# Antibody edits at the interface with a UPF0033 domain

The target is a UPF0033 domain-containing protein from Rhodobacterales: MDTDAYDPGIPPDLVIDTRGLLCPLPVLRARKALKALEPGAILEMSADDPAARIDVPHFCTEQGHVLLSLREDGADLVFRLRKGG

The starting binder is an antibody Fv: VH: QVQLVQSGAEVKKPGSSVKVSCKASGGSFDNFVAHWVRQAPGQGLEYLGYIKPITGTANYNEKFKGRVTITADKSTSTAYMELSSLRSEDTAVYYCARKGTYEGEPYRMYWGQGTMVTVSS VL: DVVMTQSPLSLPVTLGQPASISCRSSQSLVDSYGETFLYWFQQRPGQSPRRLIYMASNLDSGVPDRFSGSGSGTDFTLKISRVEAEDVGVYYCMQGLDTPWTFGQGTKLEIK

Co-folded model of the target and the binder:
């Protein structure tokens, strides 16, 4: 999966930090955050639970959101999601 | 309701620096990206850059070649824009803005009231 | 940088009549997922800008429904079905697809 195609210079609309949280909390936090956004808006979220690598893309598919990118920095995972609508 | 309140007007000499503040109230600060835009008198809008307060990382319009620095102080819910090596063409109203909504609030973009910076010798 | 070109730059309108403002981008504003990153702003005399339209056609909260946005790709239109006195000001389109975000030159709407 090629999730690094998006320009990291494009600003997200909302940023959340879910490092230190375990499944299902990162996805639940992403769901709540996306409710605060307009369709097409970008959420950036960080996580360090390895399960997020699977859970976040699955969440996007089920809820109709778009996974724009996943960037890895050591144990940290940084996702960019676009709210579907 | 979210409000963005900016610092007051400033008169500066060429070559000096200005730091404009933008304090958010009535809502979350850390999770929302803060944007800076300026408008010279009688002119259109020009984008300066943004900051992600939760991480402290910023991105800048390359036109300003490192003259702009954007920071955030989460403890005071305040974003800052500093422009150095001021020139007369930097005379403008500087606005902060953010997109998004609060829980229970309508989707919209919020703007500060603007800060007039005048650069004259 | 993406160049945004508005027309007309000056738009005198009789109260109660429709108004139309065009905006054209130097490249497509549609991303690879089909979303259009075009925004419309209003700036009344002496005031901060106010967003009217996001993603080409979606009305911001609190914006009267006499405003509408349309278009896709590189050509966009803001319409006011019936101009009111409070609509006096400058209107800007903006692209939000590529950094730096860029604005059109503005269209000054005046009551004649």
């Amino acid at each position: 999966m090629d999730t690094d195609a998006y320009d990291p210079g494009i600003p997200p609309d909302l940023v959340i930090d879910t490092r230190g949280l375990l499944c299902p909390l990162p996805v639940l936090r992403a769901r709540k955050a996306l409710k605060a956004l307009e369709p097409g808006a970008i959420l950036e979220m960080s996580a360090d639970d390895p399960a997020a690598r699977i859970d976040v893309p699955h969440f996007c598919t089920e809820q109709g959101h778009v996974l724009l990118s996943l960037r890895e920095d050591g144990a940290d995972l940084v996702f960019r999601l676009r709210k579907g609508g | 309701q979210v409000q963005l309140v900016q610092s007051g007007a400033e008169v500066k000499k060429p070559g000096s620096s200005v730091k404009v503040s933008c304090k958010a109230s009535g809502g979350s600060f850390d999770n929302f990206v803060a944007h800076w835009v300026r408008q010279a008198p009688g002119q259109g809008l020009e984008y300066l850059g943004y900051i992600k307060p939760i991480t402290g990382t910023a991105n800048y319009n390359e036109k300003f070649k490192g003259r702009v620095t954007i920071t955030a102080d989460k403890s005071t819910s305040t974003a800052y824009m500093e422009l150095s090596s001021l020139r007369s063409e930097d005379t403008a109203v500087y606005y902060c803005a953010r997109k998004g909504t609060y829980e229970g609030e309508p989707y919209r973009m919020y703007w500060g009231q603007g800060t007039m910076v005048t650069v004259s010798s | 940088d993406v160049v945004m070109t508005q027309s007309p730059l000056s738009l005198p309108v009789t109260l109660g009549q429709p108004a139309s403002i065009s905006c054209r981008s130097s490249q497509s504003l549609v991303d690879s997922y089909g979303e259009t990153f075009l925004y419309w702003f209003q700036q009344r005399p002496g005031q901060s800008p106010r967003r009217l339209i996001y993603m080409a056609s979606n009305l911001d909260s609190g914006v009267p429904d006499r405003f509408s946005g349309s278009g896709s790709g590189t050509d966009f239109t803001l319409k006011i079905s019936r101009v009111e006195a409070e609509d006096v000001g400058v209107y800007y389109c903006m692209q939000g697809l590529d950094t730096p975000w860029t604005f059109g030159q503005g269209t000054k709407l005046e009551i004649k």

The site centers on the target's P11–P12–D13 loop and the strand that follows it, L14 to D17. It is flanked by target A36 to G40 and by a surface around V66 and R82. Binder residues are marked heavy or light and numbered sequentially along each chain. All complexes are modeled, and every binding outcome is a prediction drawn from them. Each mutant is compared with its parent, the best design up to that point.

## The proline loop and its flanks

Heavy V33R replaces a CDR-H1 valine that rests on target P12. The edit probably impairs binding severely. No reliable pose emerges, but a long, charged side chain is plausibly hard to fit against the proline.

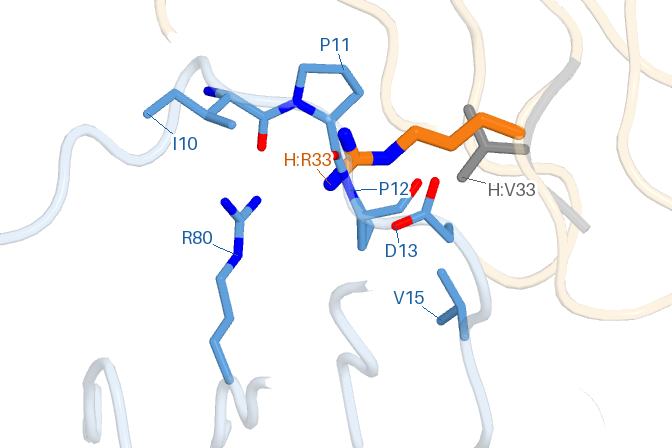
Heavy V33R overlaid on the parent's pose near target P11, P12 and D13, with the old side chain gray, the new one orange and target residues blue. In every panel, a dashed line is a polar contact in that particular model; the discussion ignores those that don't recur across predictions.

Heavy Y50M removes a CDR-H2 ring that lies against target P11. Predicted affinity comes out behind the parent's. The methionine's contacts are uncertain; a flexible chain may cover proline less well than a flat aromatic face.

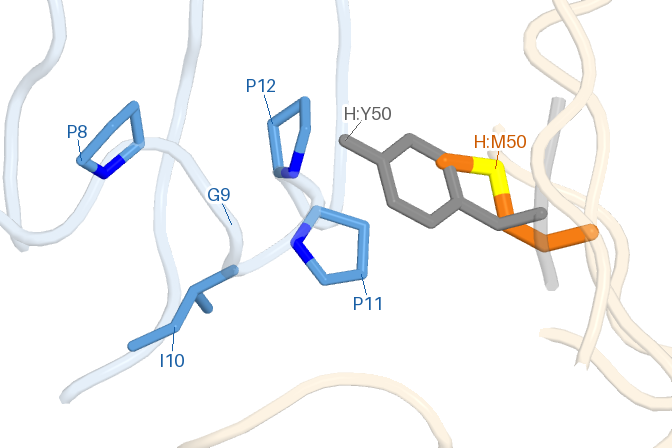
Heavy Y50M beside target I10, P11 and P12.

Heavy Y50V/light Y33D changes the same ring along with a CDR-L1 tyrosine that touches target Y6, V66, L68 and R82. Modeled binding is much weaker than the parent's. The pose is unresolved, and either lost ring could be responsible.

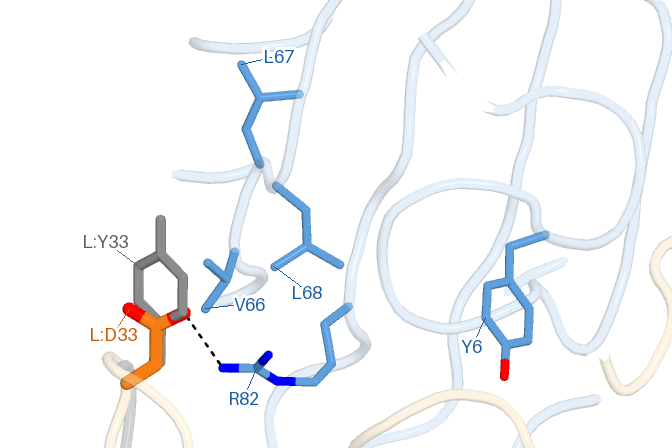
Light Y33D near target Y6, V66, L68 and R82.

Heavy I54N puts an amide where isoleucine meets target V15 and I16. It is predicted to reduce affinity. The model offers no dependable contacts, though a polar group would be a poor partner for these aliphatic residues.

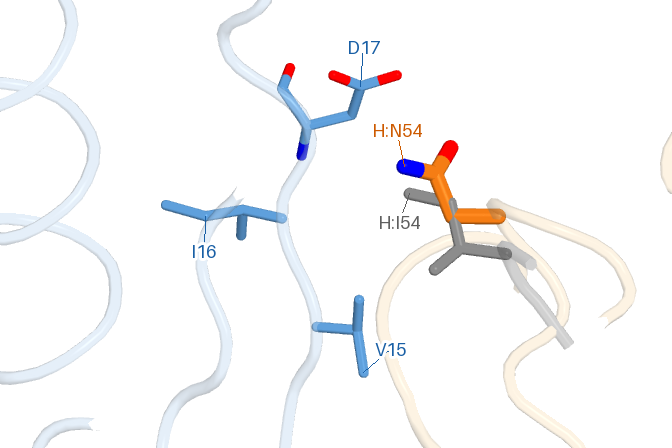
Heavy I54N alongside target V15, I16 and D17.

Heavy V33S exchanges the valine on target P12 for a small hydroxyl side chain. Computed association is strongly disfavored relative to the parent, and the complex has no clear arrangement. Taken with the arginine result, this suggests a need for a compact, nonpolar residue.

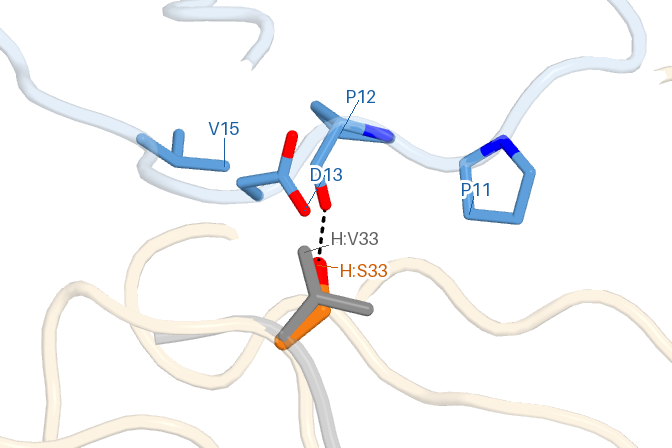
Heavy V33S near target P11, P12 and D13.

Heavy K99G/T101S alters two CDR-H3 residues: the lysine forms a salt bridge with target D13, and the threonine touches target A36. The pair probably impairs binding. No trustworthy pose is available. Glycine cannot keep the charge pair, but its effect is not separable from the serine's.

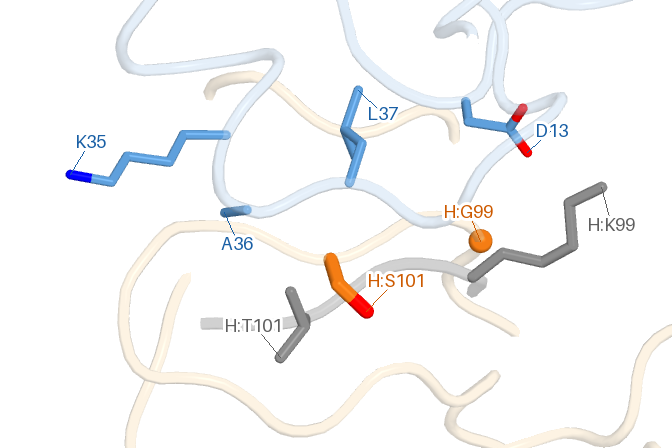
Heavy K99G/T101S with target D13, K35, A36 and L37.

Heavy K99L/Y107L replaces that lysine and a tyrosine that lies along target A36 to E38, hydrogen bonding to target K83 and the backbone of K35 and L37. Expected affinity falls far behind the parent's. The new contacts are unknown, but leucine side chains can supply none of these polar interactions.

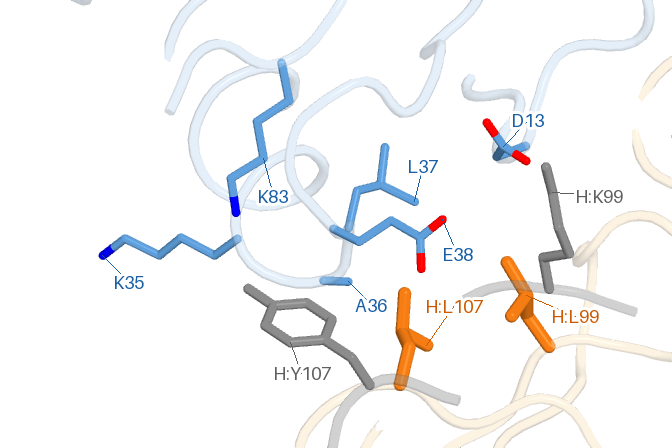
Heavy K99L/Y107L overlaid on the parent's pose near target D13, K35 to E38 and K83.

Heavy Y50T shortens the residue covering target P11. Against the parent, predicted binding is much weaker. Although the model cannot place this mutant, the milder loss with methionine suggests that reach and nonpolar area both matter here.

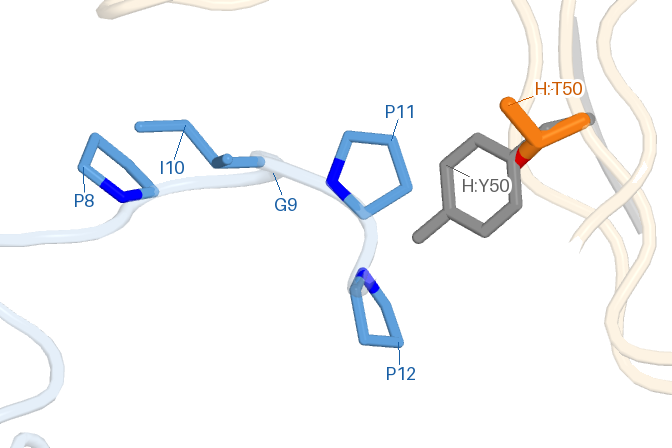
Heavy Y50T beside the target loop from P8 to P12.

## The strand contacts and neighboring loops

Heavy I54L/light Y33R changes the isoleucine on target V15 and I16 and the tyrosine on target Y6, V66, L68 and R82. The pair is predicted to enhance affinity, and this mutant becomes the parent. Heavy L54 keeps both strand contacts and also reaches target D17. Light R33 still touches target V66 and L68, gives up Y6 and R82, and hydrogen bonds to the backbone of L67 and L68. Elsewhere, heavy V33 gains a backbone hydrogen bond with target D13. The added bonds may explain the gain, but neither edit can be credited alone.

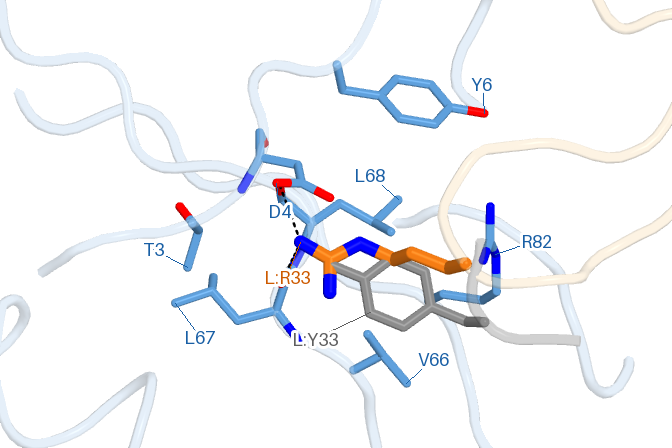
Light Y33R among target Y6, V66, L67, L68 and R82.

Heavy N31V replaces an asparagine that touches target L14 and hydrogen bonds to the target V15 backbone through both its main chain and its side chain. Modeled association is strongly disfavored. Valine retains the packing and the main-chain bond, but the side-chain bond disappears and the pose shifts. The amide likely helps hold CDR-H1 in register with the strand.

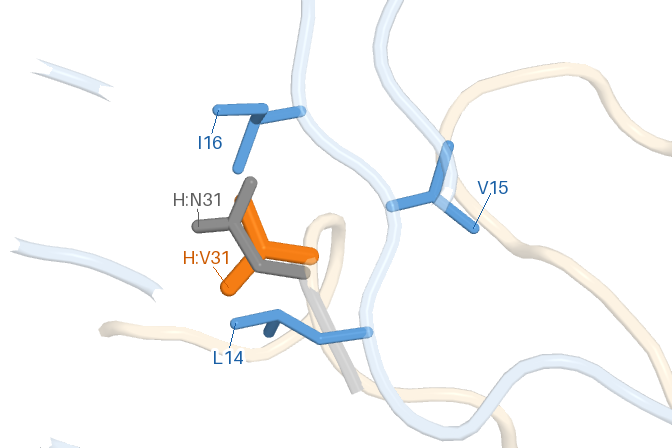
Heavy N31V against target L14, V15 and I16.

Heavy Y107R changes the ring lying along target A36, L37 and E38. It probably impairs binding greatly. In a shifted pose, arginine packs only against target E38 and sits near target K83, while heavy T101 loses target A36. Lost packing and repulsion from the lysine are likely causes.

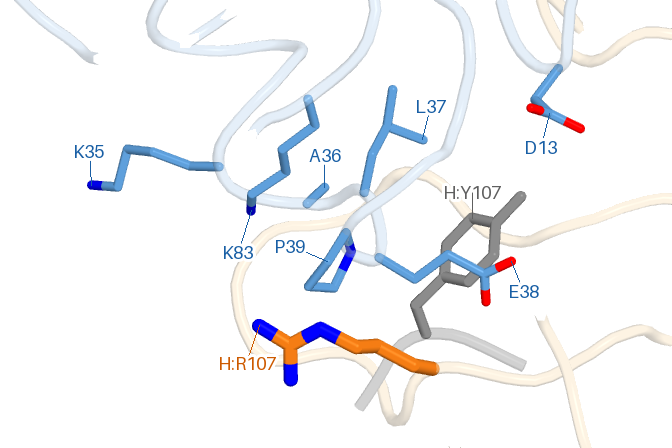
Heavy Y107R near target A36, L37, E38 and K83.

Heavy K52I/K99N removes two lysines. The first touches target P12 and V15 and pairs with E44, close to the like-charged R80; the second pairs with target D13. Computed affinity comes out far behind the parent's. No convincing pose forms, plausibly because both acidic residues lose their partners, though the share of each edit is unknown.

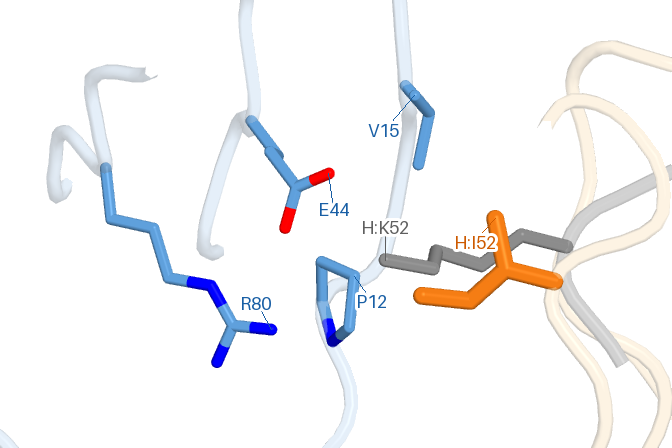
Heavy K52I with target P12, V15, E44 and R80.

Heavy L54F enlarges the leucine on target V15, I16 and D17. Predicted binding is much weaker than the parent's. The ring's placement is uncertain, but since asparagine also fares poorly here, the position seems to call for a nonpolar side chain of moderate size.

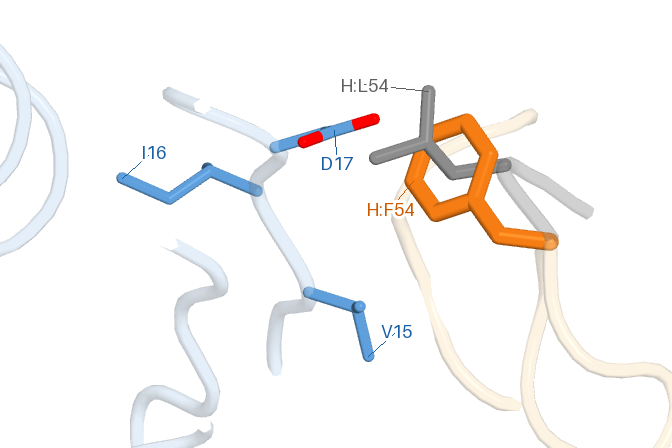
Heavy L54F alongside target V15, I16 and D17.

Heavy Y50R/L54G puts a charge in place of the ring on target P11 and deletes the side chain on target V15 to D17. It is predicted to reduce affinity sharply. The model gives no settled complex, but the loss is consistent with the single edits at both positions.

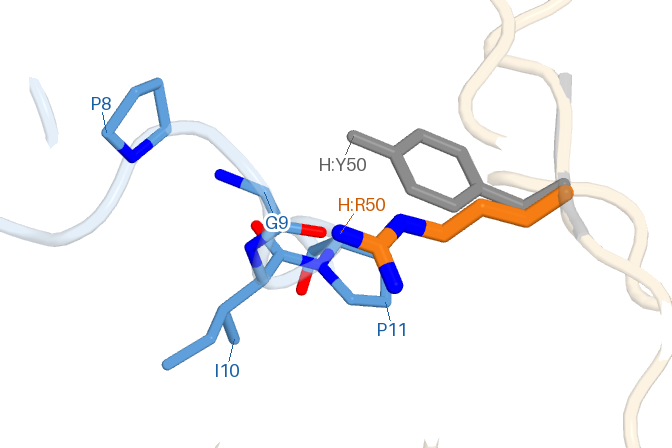
Heavy Y50R overlaid on the parent's pose near target P8 to P11.

Heavy K99L/light R33F replaces the lysine paired with target D13 and the arginine bonded to the backbone of target L67 and L68. Association is expected to be heavily disfavored. Contacts cannot be assigned, although neither nonpolar replacement could keep its predecessor's polar bonds.

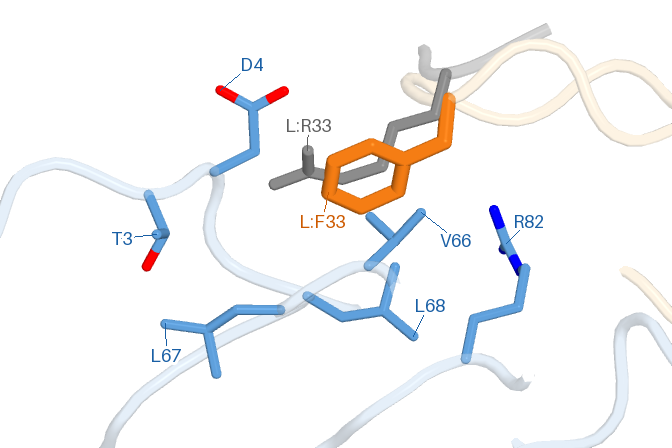
Light R33F overlaid on the parent's pose near target V66, L67, L68 and R82.

Heavy Y107R/light F37V changes the tyrosine on target A36 to E38 and a phenylalanine that only grazes target Y6 and R82. It probably impairs binding severely, and its pose is undetermined. Heavy Y107R alone gives a large loss, so little can be inferred about light F37V.

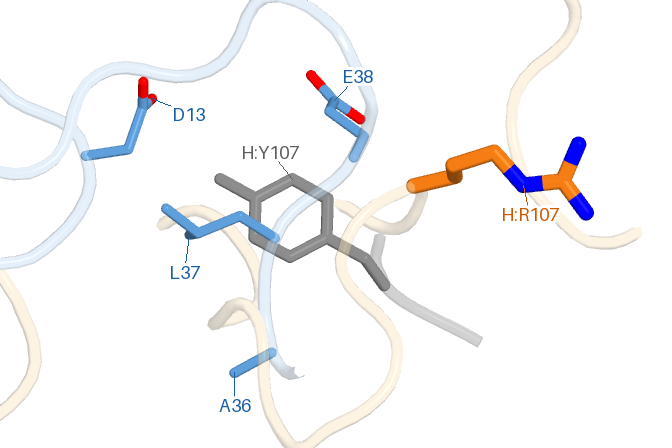
Heavy Y107R overlaid on the parent's pose near target D13, A36, L37 and E38.

## The rim at CDR-H2 and CDR-L3

Heavy T55Y places a large aromatic residue where threonine makes no consistent contact with the target. Predicted affinity comes out ahead, and the edit is carried forward. The tyrosine lies against target V15 and D17 and hydrogen bonds to target S46. Its length apparently spans a gap that threonine cannot, extending the interface beside heavy L54.

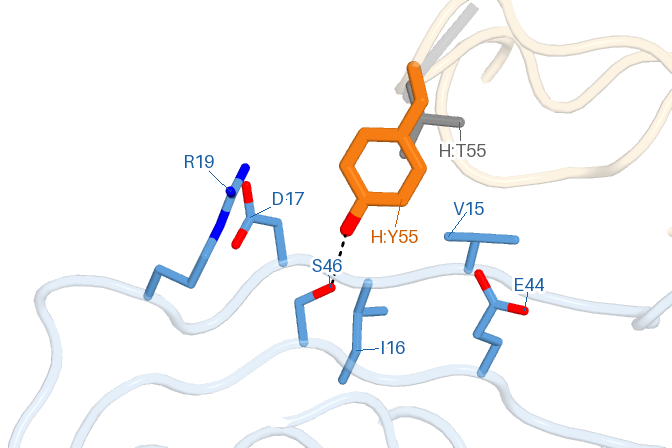
Heavy T55Y near target V15, D17, E44 and S46.

Light T99H replaces a CDR-L3 threonine that touches target P11. Modeled binding is stronger than the parent's, and the edit is kept. Histidine instead contacts target G9 and hydrogen bonds to its backbone. Heavy Y50 gains contacts with target I10 and P12, and heavy Y107 gains a hydrogen bond to target D13, while light E35 loses target R82. Glycine leaves its backbone accessible, and a bond there may seat the whole loop more snugly.

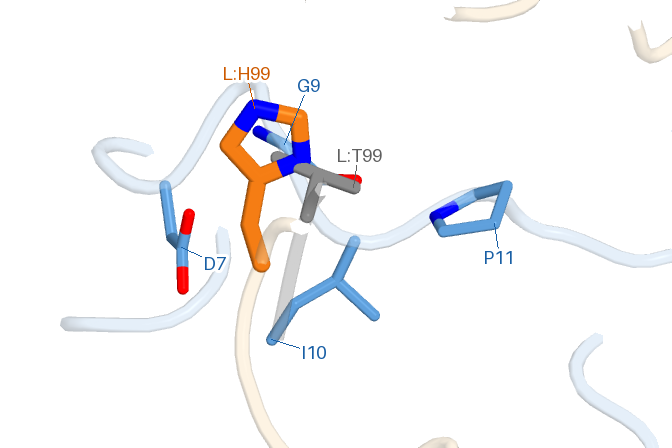
Light T99H beside target D7, G9, I10 and P11.

## The interface as a whole

The best design overall carries heavy I54L/T55Y and light Y33R/T99H. It has a confidently modeled interface and is predicted to bind far better than the start.

Its sequence is: VH: QVQLVQSGAEVKKPGSSVKVSCKASGGSFDNFVAHWVRQAPGQGLEYLGYIKPLYGTANYNEKFKGRVTITADKSTSTAYMELSSLRSEDTAVYYCARKGTYEGEPYRMYWGQGTMVTVSS VL: DVVMTQSPLSLPVTLGQPASISCRSSQSLVDSRGETFLYWFQQRPGQSPRRLIYMASNLDSGVPDRFSGSGSGTDFTLKISRVEAEDVGVYYCMQGLDHPWTFGQGTKLEIK

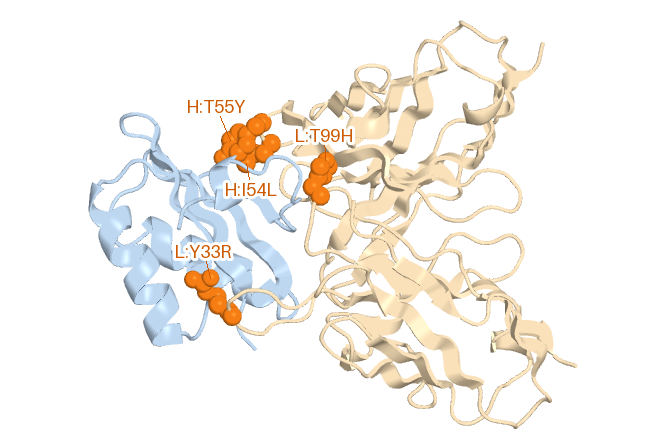
The final complex, with the target pale blue, the binder pale orange and side chains that differ from the start as orange spheres.

The predictions favor a binder that surrounds the target's prolines with rings and compact nonpolar groups. Heavy Y50, heavy H35 and light W101 meet target P11, and heavy V33 meets target P12. Along the adjoining strand, they favor a hydrogen-bonding amide at heavy 31, a medium aliphatic residue at heavy 54 and a tyrosine at heavy 55. A tyrosine at heavy 107 suits target L37 and E38, and a histidine at light 99 suits the target G9 backbone.

The models also favor lysines at heavy 52 and 99, opposite target E44 and D13, and accommodate arginine at light 33, though the evidence for all three comes from combined edits. They argue against polar or charged residues at heavy 33, loss of the ring at heavy 50, a polar or bulky residue at heavy 54, loss of the amide at heavy 31, and a positive charge at heavy 107 near target K83.